# Fitting a nanobody to a DUF6978 family protein

A glutamate on one of the target's helices was the most distinctive residue of this site: an acidic side chain among largely hydrophobic neighbours. The target was a DUF6978 family protein from Weissella confusa, possibly a single domain of it, and the binder was a 112-residue nanobody.

Target sequence: MDLGNLTPSEVDSLIKSAKTMQEKYPADMPMGKINDQFTLADNSYGVDYKFRRYRHPIDESRFSISIRIRENNNFLVRLDIQNGTHKNPDGQIIPQNHIHIYDNGGGEIKDAIARPMPNVFNGRISSIFEAIETFFVEYRVQVL

Starting binder: EVQLVESGGGLVQAGGSLRLSCVASGIDISNHYLAWYRQPPGNERDWVATIGLILTGYADSVKGRFTVSRDNAKNTLYLQMNSLEPEDTATYYCWDFTSKIWGQGTLVTVSS

In silico complex, binder last:
């Protein structure tokens, strides 16, 4: 598996594979800015990841949740909430609240293509903490 | 009107137990991300426990003594407090991260 040039089938396999967090996930519910990172390990495919939580310091409705492949920093998946629309390389405008999934259509930039937010997140994005639960289920993140 | 109403507070001796309830009306909280906070006299409001769909968390000061739970049929969040200490004296609030609503609070006093 070439992590710098994943096929769509390989991307789907990595997304659906269990990823175990290597640190204790924090129990606290901080106010304001969130910008931290955790290590994920997928023992089935032998891939390590970085899970990142970002929430804007002033506007707590504005946040991003992502998984990057540790080896090359390419995004596997990134959810962007309340951070504006996205223009894809083909010129299509994707509405606010959207997801990026590893895609070669942007060349070396694997997150250049956004898609509408998956329906599983509907009604689950009022806070970053709520969205993270759905994200963990959808992308198979296991916490200790 | 949407409301969260806490109850079950009172005076208890150290080592005792209490169960707090937070009943929601006007909304269904069964899939919500919920928490308990407490405000000791003269101090800031501190996080106590959180319950979501798959995640549960506790402040270090209450781990092993307090248990958060919910009863979806009663639209109610609970906090079971065991082995109470005088430092647990506070007004306890429920918070709904999903709807961004606070309860009004229930006072817990733990005497030595």

Residues are numbered sequentially along each chain, without an antibody scheme. No affinity was measured, and every structure and outcome here is a prediction.

In the starting model, that glutamate, the target's Glu133, hydrogen-bonded to the backbone of the binder's CDR2. The binder's CDR3 lay against target Ser126 and Glu130, and several binder side chains gathered around target Met29. Each step made one substitution in the incumbent, the best design up to that point.

## 1. Threonine 98 to alanine

With threonine 98 changed to alanine, the binder was predicted to bind about as strongly as before. In CDR3, Thr98 had hydrogen-bonded to the target's Glu130 and, through its backbone, to Ser126. Alanine only grazed them, but binder Tyr33 gained a backbone hydrogen bond with Glu130, perhaps compensating. The incumbent stayed.

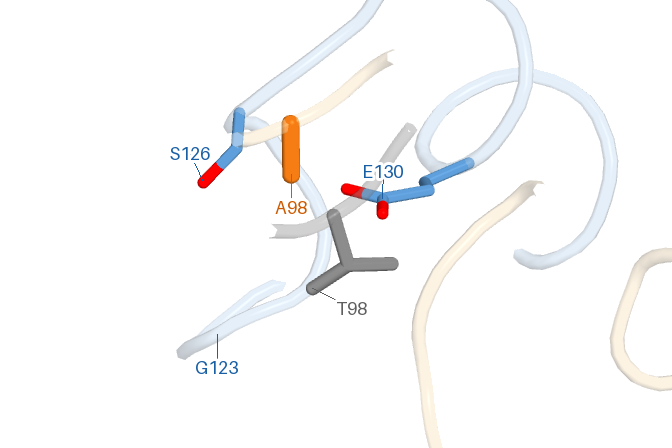
Threonine 98 to alanine, with the old side chain in gray, the new in orange, and target Gly123, Ser126 and Glu130 in blue. Throughout, dashed lines are the polar contacts of just the one model drawn; the text follows the consensus of the predictions, so the two can differ.

## 2. Threonine 98 to isoleucine

With isoleucine in place of threonine 98, the binder fell far below the incumbent in the predictions. No reliable pose emerged. Since alanine had managed without the hydroxyl, I suspected the extra hydrocarbon bulk beside the target's polar Ser126 and Glu130.

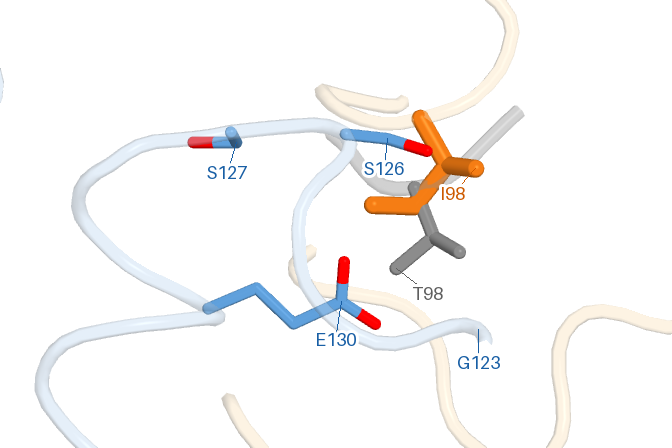
Threonine 98 to isoleucine, near target Gly123, Ser126, Ser127 and Glu130.

## 3. Threonine 50 to glutamine

For threonine 50 to glutamine, the verdict was poorer predicted binding. Thr50, in CDR2, had rested on the target's Met29. A longer, polar side chain probably suited that greasy partner badly, though the variant's placement was too uncertain to tell.

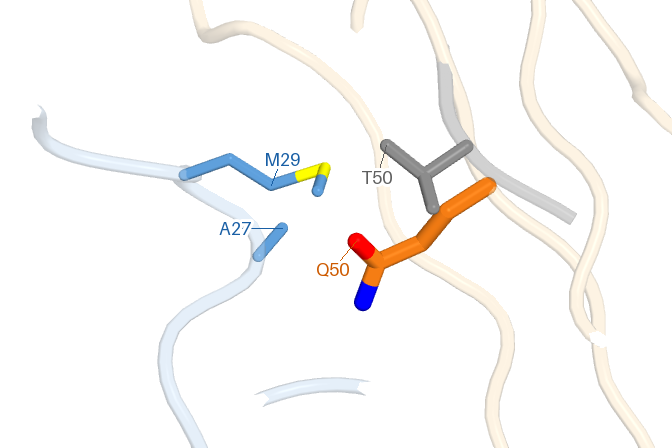
Threonine 50 to glutamine, beside target Ala27 and Met29.

## 4. Glycine 52 to proline

When glycine 52 became proline, predicted recognition of the target deteriorated sharply. Gly52 had scarcely touched the target's Glu133, but it led into the CDR2 backbone that bonded to it. Proline restricts the backbone and may have distorted this loop; the complex could not be modelled reliably.

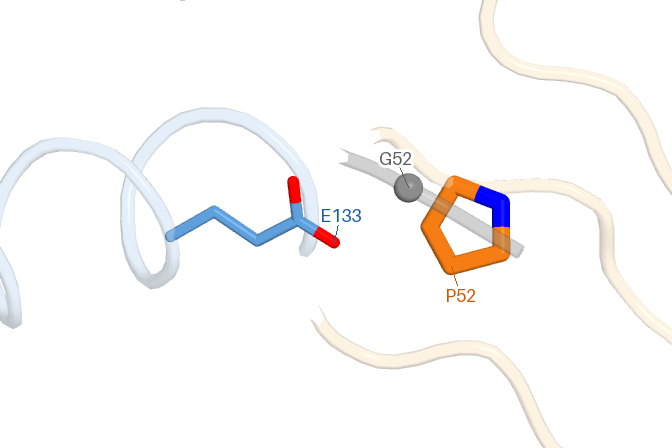
Glycine 52 to proline, beside target Glu133.

## 5. Threonine 98 to leucine

Threonine 98 to leucine deserved a look because it severely impaired predicted binding. As with isoleucine, the contacts with target Ser126 and Glu130 gave way to an uncertain pose. Moving the branch point had not helped, which again suggested that hydrophobic bulk was unwelcome.

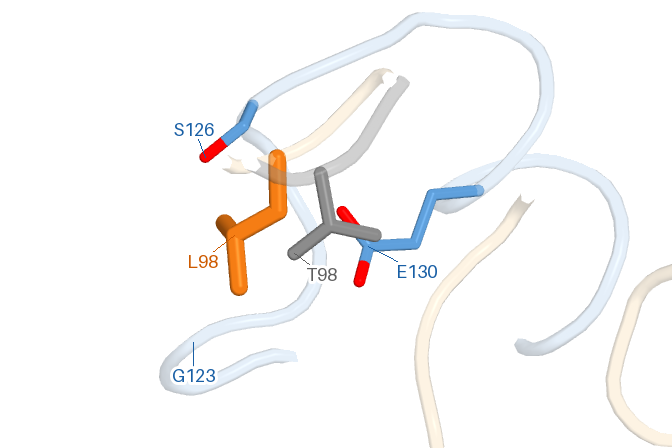
Threonine 98 to leucine, near target Gly123, Ser126 and Glu130.

## 6. Isoleucine 54 to histidine

Isoleucine 54 to histidine sent predicted binding steeply downward. Ile54, in CDR2, had packed against the target's Glu133 and Val137 while its backbone bonded to Glu133. No dependable pose was found, but a flat, polar ring was plausibly a poor partner for the valine.

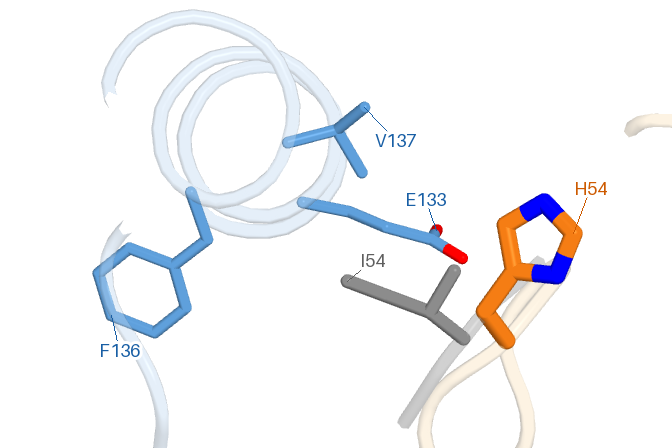
Isoleucine 54 to histidine, facing target Glu133, Phe136 and Val137.

## 7. Threonine 98 to lysine

With threonine 98 changed to lysine, the binder was expected to bind less strongly. Lysine packed on the target's Ser126 and hydrogen-bonded to the backbone of Gly123, but gave up both original hydrogen bonds and formed no salt bridge with Glu130. Its flexibility and polar tip may explain why it cost less than the branched hydrocarbons.

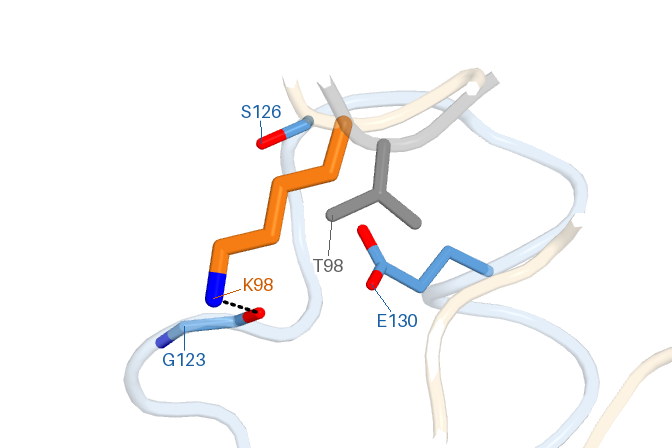
Threonine 98 to lysine, near target Gly123, Ser126 and Glu130.

## 8. Leucine 55 to alanine

With alanine replacing leucine 55, the binder badly underperformed the incumbent in the predictions. Leu55, in CDR2, had packed on the target's Glu133 and Phe136, with a backbone hydrogen bond to the former. The variant had no convincing pose. Alanine could in principle keep that bond, so the lost packing seemed the likelier cause.

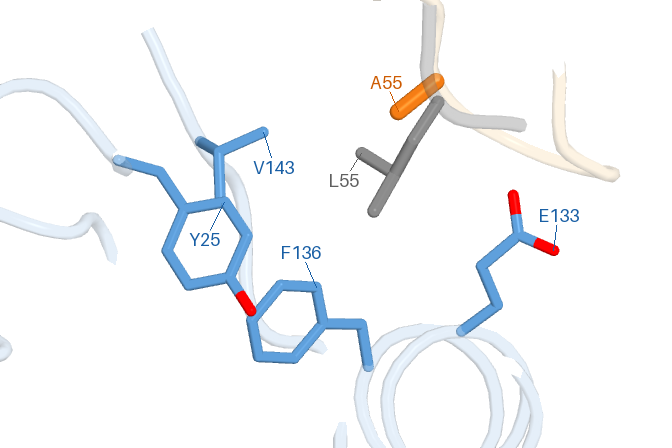
Leucine 55 to alanine, laid onto the earlier design's pose, with target Tyr25, Glu133, Phe136 and Val143.

## 9. Lysine 100 to valine

For lysine 100 to valine, the verdict was greatly improved predicted binding. Lys100, in CDR3, had leaned on the target's Ser126, which valine hardly reached. The new contacts came from binder Phe97, which gained a backbone hydrogen bond with target Ser126 and packing on Ser127.

Binder Lys63 also moved away from the like-charged target Lys24, while binder Tyr33 and Leu53 lost their packing on target Met29 and Arg124, respectively. I inferred that removing the long, charged side chain let the binder settle differently. This variant became the incumbent, and Val100 was carried forward.

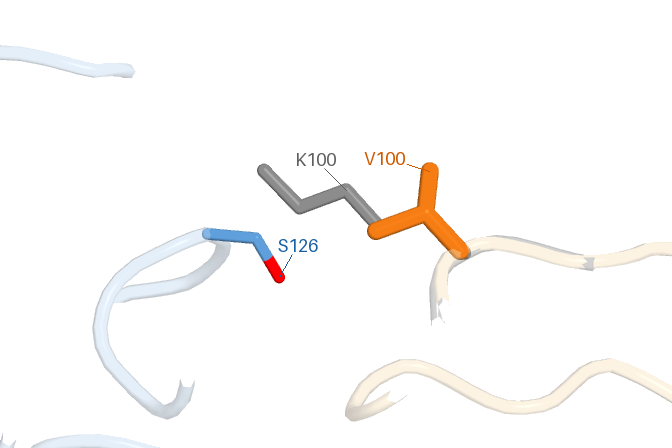
Lysine 100 to valine, with the old binder laid onto the new pose, beside target Ser126.

## 10. Tyrosine 33 to arginine

When tyrosine 33 became arginine, predicted recognition deteriorated greatly. Tyr33, in CDR1, had lain across the target's Phe129, Glu130 and Glu133. Arginine still packed on the first two and formed a salt bridge with Glu133, but charge pairing apparently could not replace a broad aromatic ring.

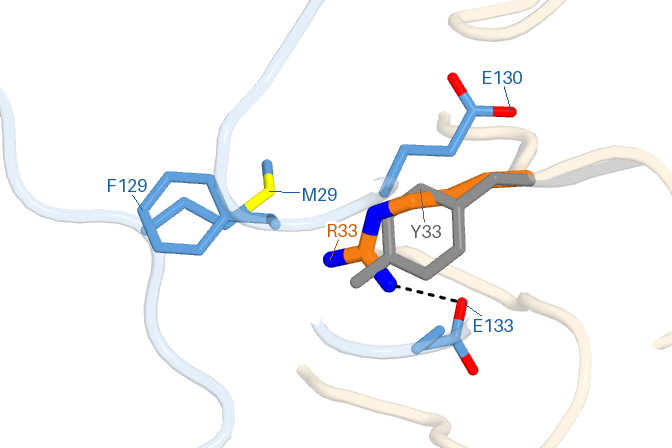
Tyrosine 33 to arginine, with target Met29, Phe129, Glu130 and Glu133.

## 11. Glycine 57 to glutamine

Glycine 57 to glutamine was instructive because it impaired predicted binding. Gly57, in CDR2, had just brushed the target's Ala27, whereas glutamine hydrogen-bonded to the backbone of target Pro26. Binder Leu53 also gained packing on target Glu133. However, binder Lys63 was back near target Lys24, and that repulsion may have helped offset the gains.

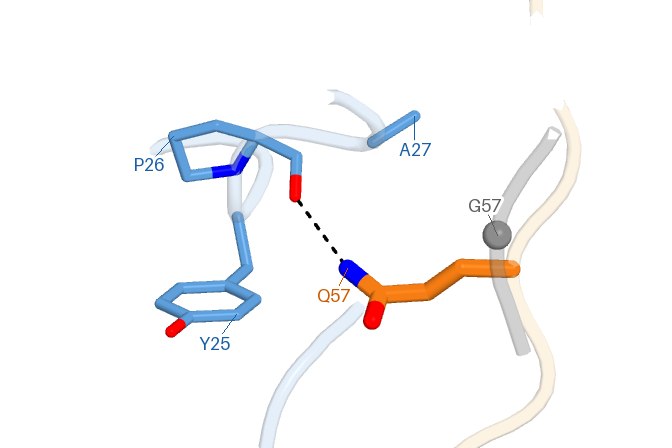
Glycine 57 to glutamine, beside target Tyr25, Pro26 and Ala27.

## 12. Leucine 55 to phenylalanine

Leucine 55 to phenylalanine moved predicted binding sharply downward. The ring kept leucine's packing on target Tyr25 and Glu133, and the backbone hydrogen bond survived. It also touched target Ile132 and Phe136, so the contacts did not explain the loss. Taken with alanine, this suggested a space best fitted by something of leucine's size and shape.

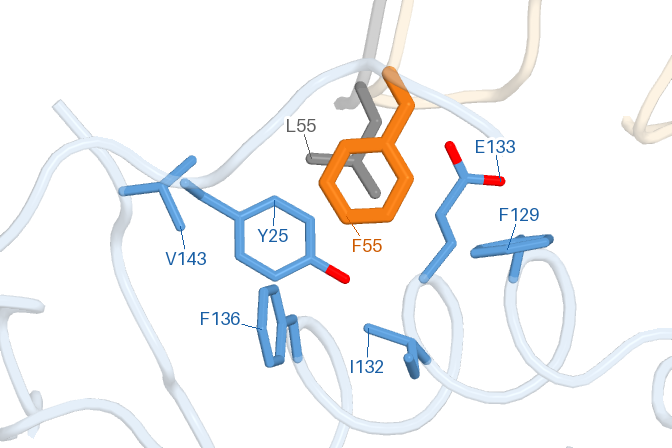
Leucine 55 to phenylalanine, among target Tyr25, Phe129, Ile132, Glu133, Phe136 and Val143.

## 13. Threonine 50 to isoleucine

With threonine 50 changed to isoleucine, the binder was predicted to bind about as strongly as the incumbent. Thr50 by now made only marginal contact with the target's Met29. Isoleucine packed on both Met29 and Ala27, and binder Asn31 gained a hydrogen bond to target Arg124. These additions brought no clear benefit, and the substitution was not kept.

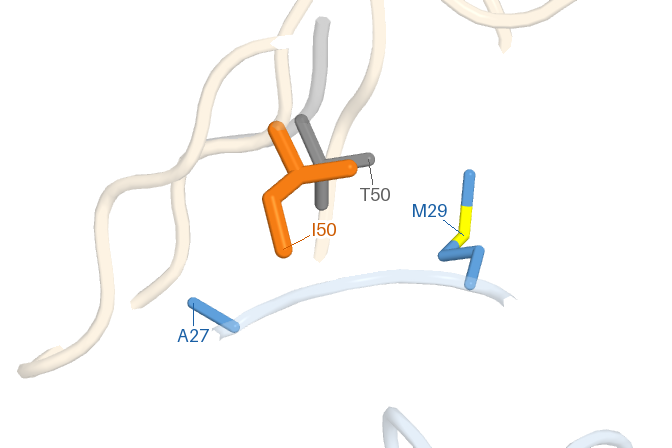
Threonine 50 to isoleucine, beside target Ala27 and Met29.

## 14. Asparagine 31 to threonine

With threonine in place of asparagine 31, the binder roughly matched the incumbent in the predictions. Both residues at this CDR1 position made a backbone hydrogen bond with the target's Arg124, which probably explains why the side chain mattered little. Asn31 stayed.

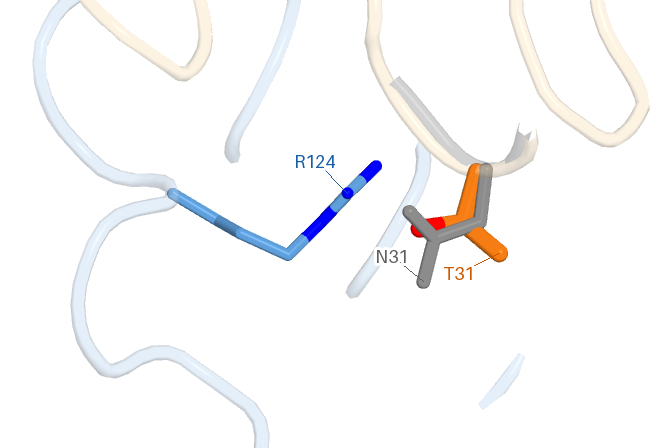
Asparagine 31 to threonine, beside target Arg124.

## 15. Threonine 50 to valine

For threonine 50 to valine, the verdict was improved predicted binding. Valine keeps threonine's shape but exchanges the hydroxyl for a methyl. It turned a glancing contact with the target's Met29 into packing, and the binder's framework Tyr37 joined in against the same methionine.

Given the glutamine and isoleucine results, the position seemed to favor a side chain both nonpolar and compact. Val50 joined Val100 in the new incumbent.

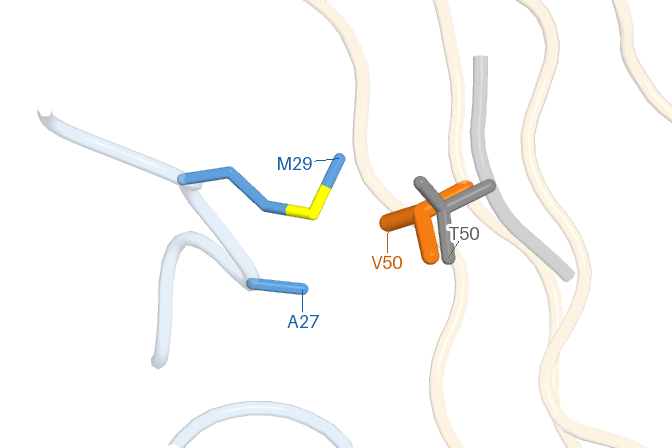
Threonine 50 to valine, beside target Ala27 and Met29.

## 16. Phenylalanine 97 to glutamate

When phenylalanine 97 became glutamate, predicted recognition deteriorated severely. Phe97, in CDR3, had packed on the target's Met29, Ser127 and Glu130, with a backbone hydrogen bond to Ser126. Glutamate still touched Met29 and hydrogen-bonded to Ser127, but lost Ser126 and Glu130. Binder Leu55 also lost its packing on target Phe136. A carboxylate between a methionine and another acid was probably costly.

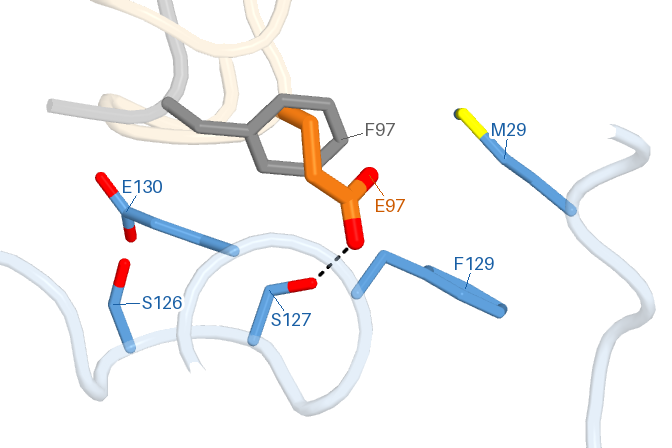
Phenylalanine 97 to glutamate, with target Met29, Ser126, Ser127, Phe129 and Glu130.

## 17. Tyrosine 33 to valine

Tyrosine 33 to valine merited attention because it greatly impaired predicted binding. Valine kept contact with the target's Phe129 and Glu130 but fell short of Glu133. Binder Tyr37 lost target Met29, and binder Lys63 again approached target Lys24. Neither arginine's charge nor valine's hydrophobicity had sufficed, pointing to the ring itself.

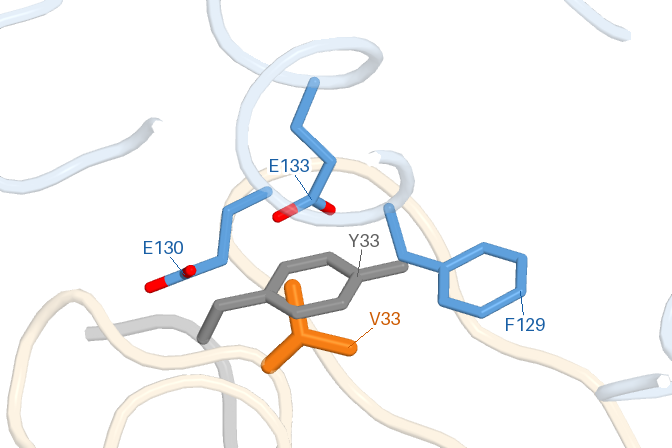
Tyrosine 33 to valine, facing target Phe129, Glu130 and Glu133.

## What this target wants

The best design came from step 15 and carried two substitutions, lysine 100 to valine and threonine 50 to valine. It was predicted to bind far better than the starting binder, with a confidently modelled interface.

Final binder: EVQLVESGGGLVQAGGSLRLSCVASGIDISNHYLAWYRQPPGNERDWVAVIGLILTGYADSVKGRFTVSRDNAKNTLYLQMNSLEPEDTATYYCWDFTSVIWGQGTLVTVSS

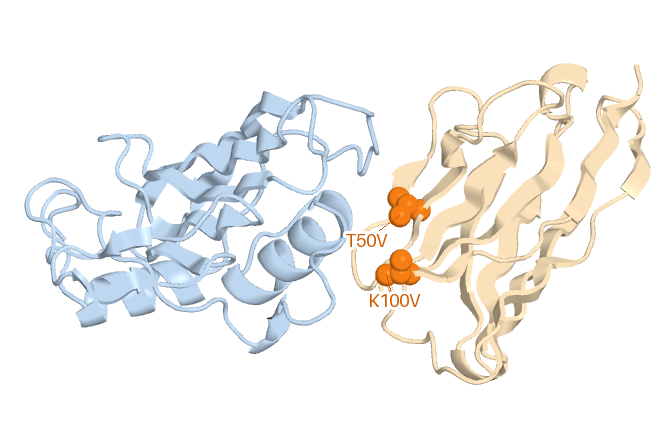
The final complex, with the target in pale blue, the binder in pale orange, and the side chains that differ from the start as orange spheres.

The predictions favored a binder that held two neighbouring patches. On the helix, target Glu133 was gripped by the backbone of binder Leu53, Ile54 and Leu55. That arrangement did best with glycine at binder position 52 and medium-sized aliphatic side chains at 54 and 55, against target Phe136 and Val137. Binder position 33 needed tyrosine's ring across target Phe129, Glu130 and Glu133.

At target Met29, the models favored a nonpolar surround of binder Tyr37, Trp47, a compact Val50 and an aromatic Phe97. Elsewhere in the binder, they preferred a small residue at 98, valine over lysine at 100, and glycine over glutamine at 57, while 31 accepted asparagine or threonine.

The changes to avoid were bulk at 98, proline at 52, histidine at 54, a much smaller or larger residue at 55, glutamine at 50, and charge in place of the rings at 33 and 97. An added hydrogen bond or salt bridge did not by itself mean better predicted binding.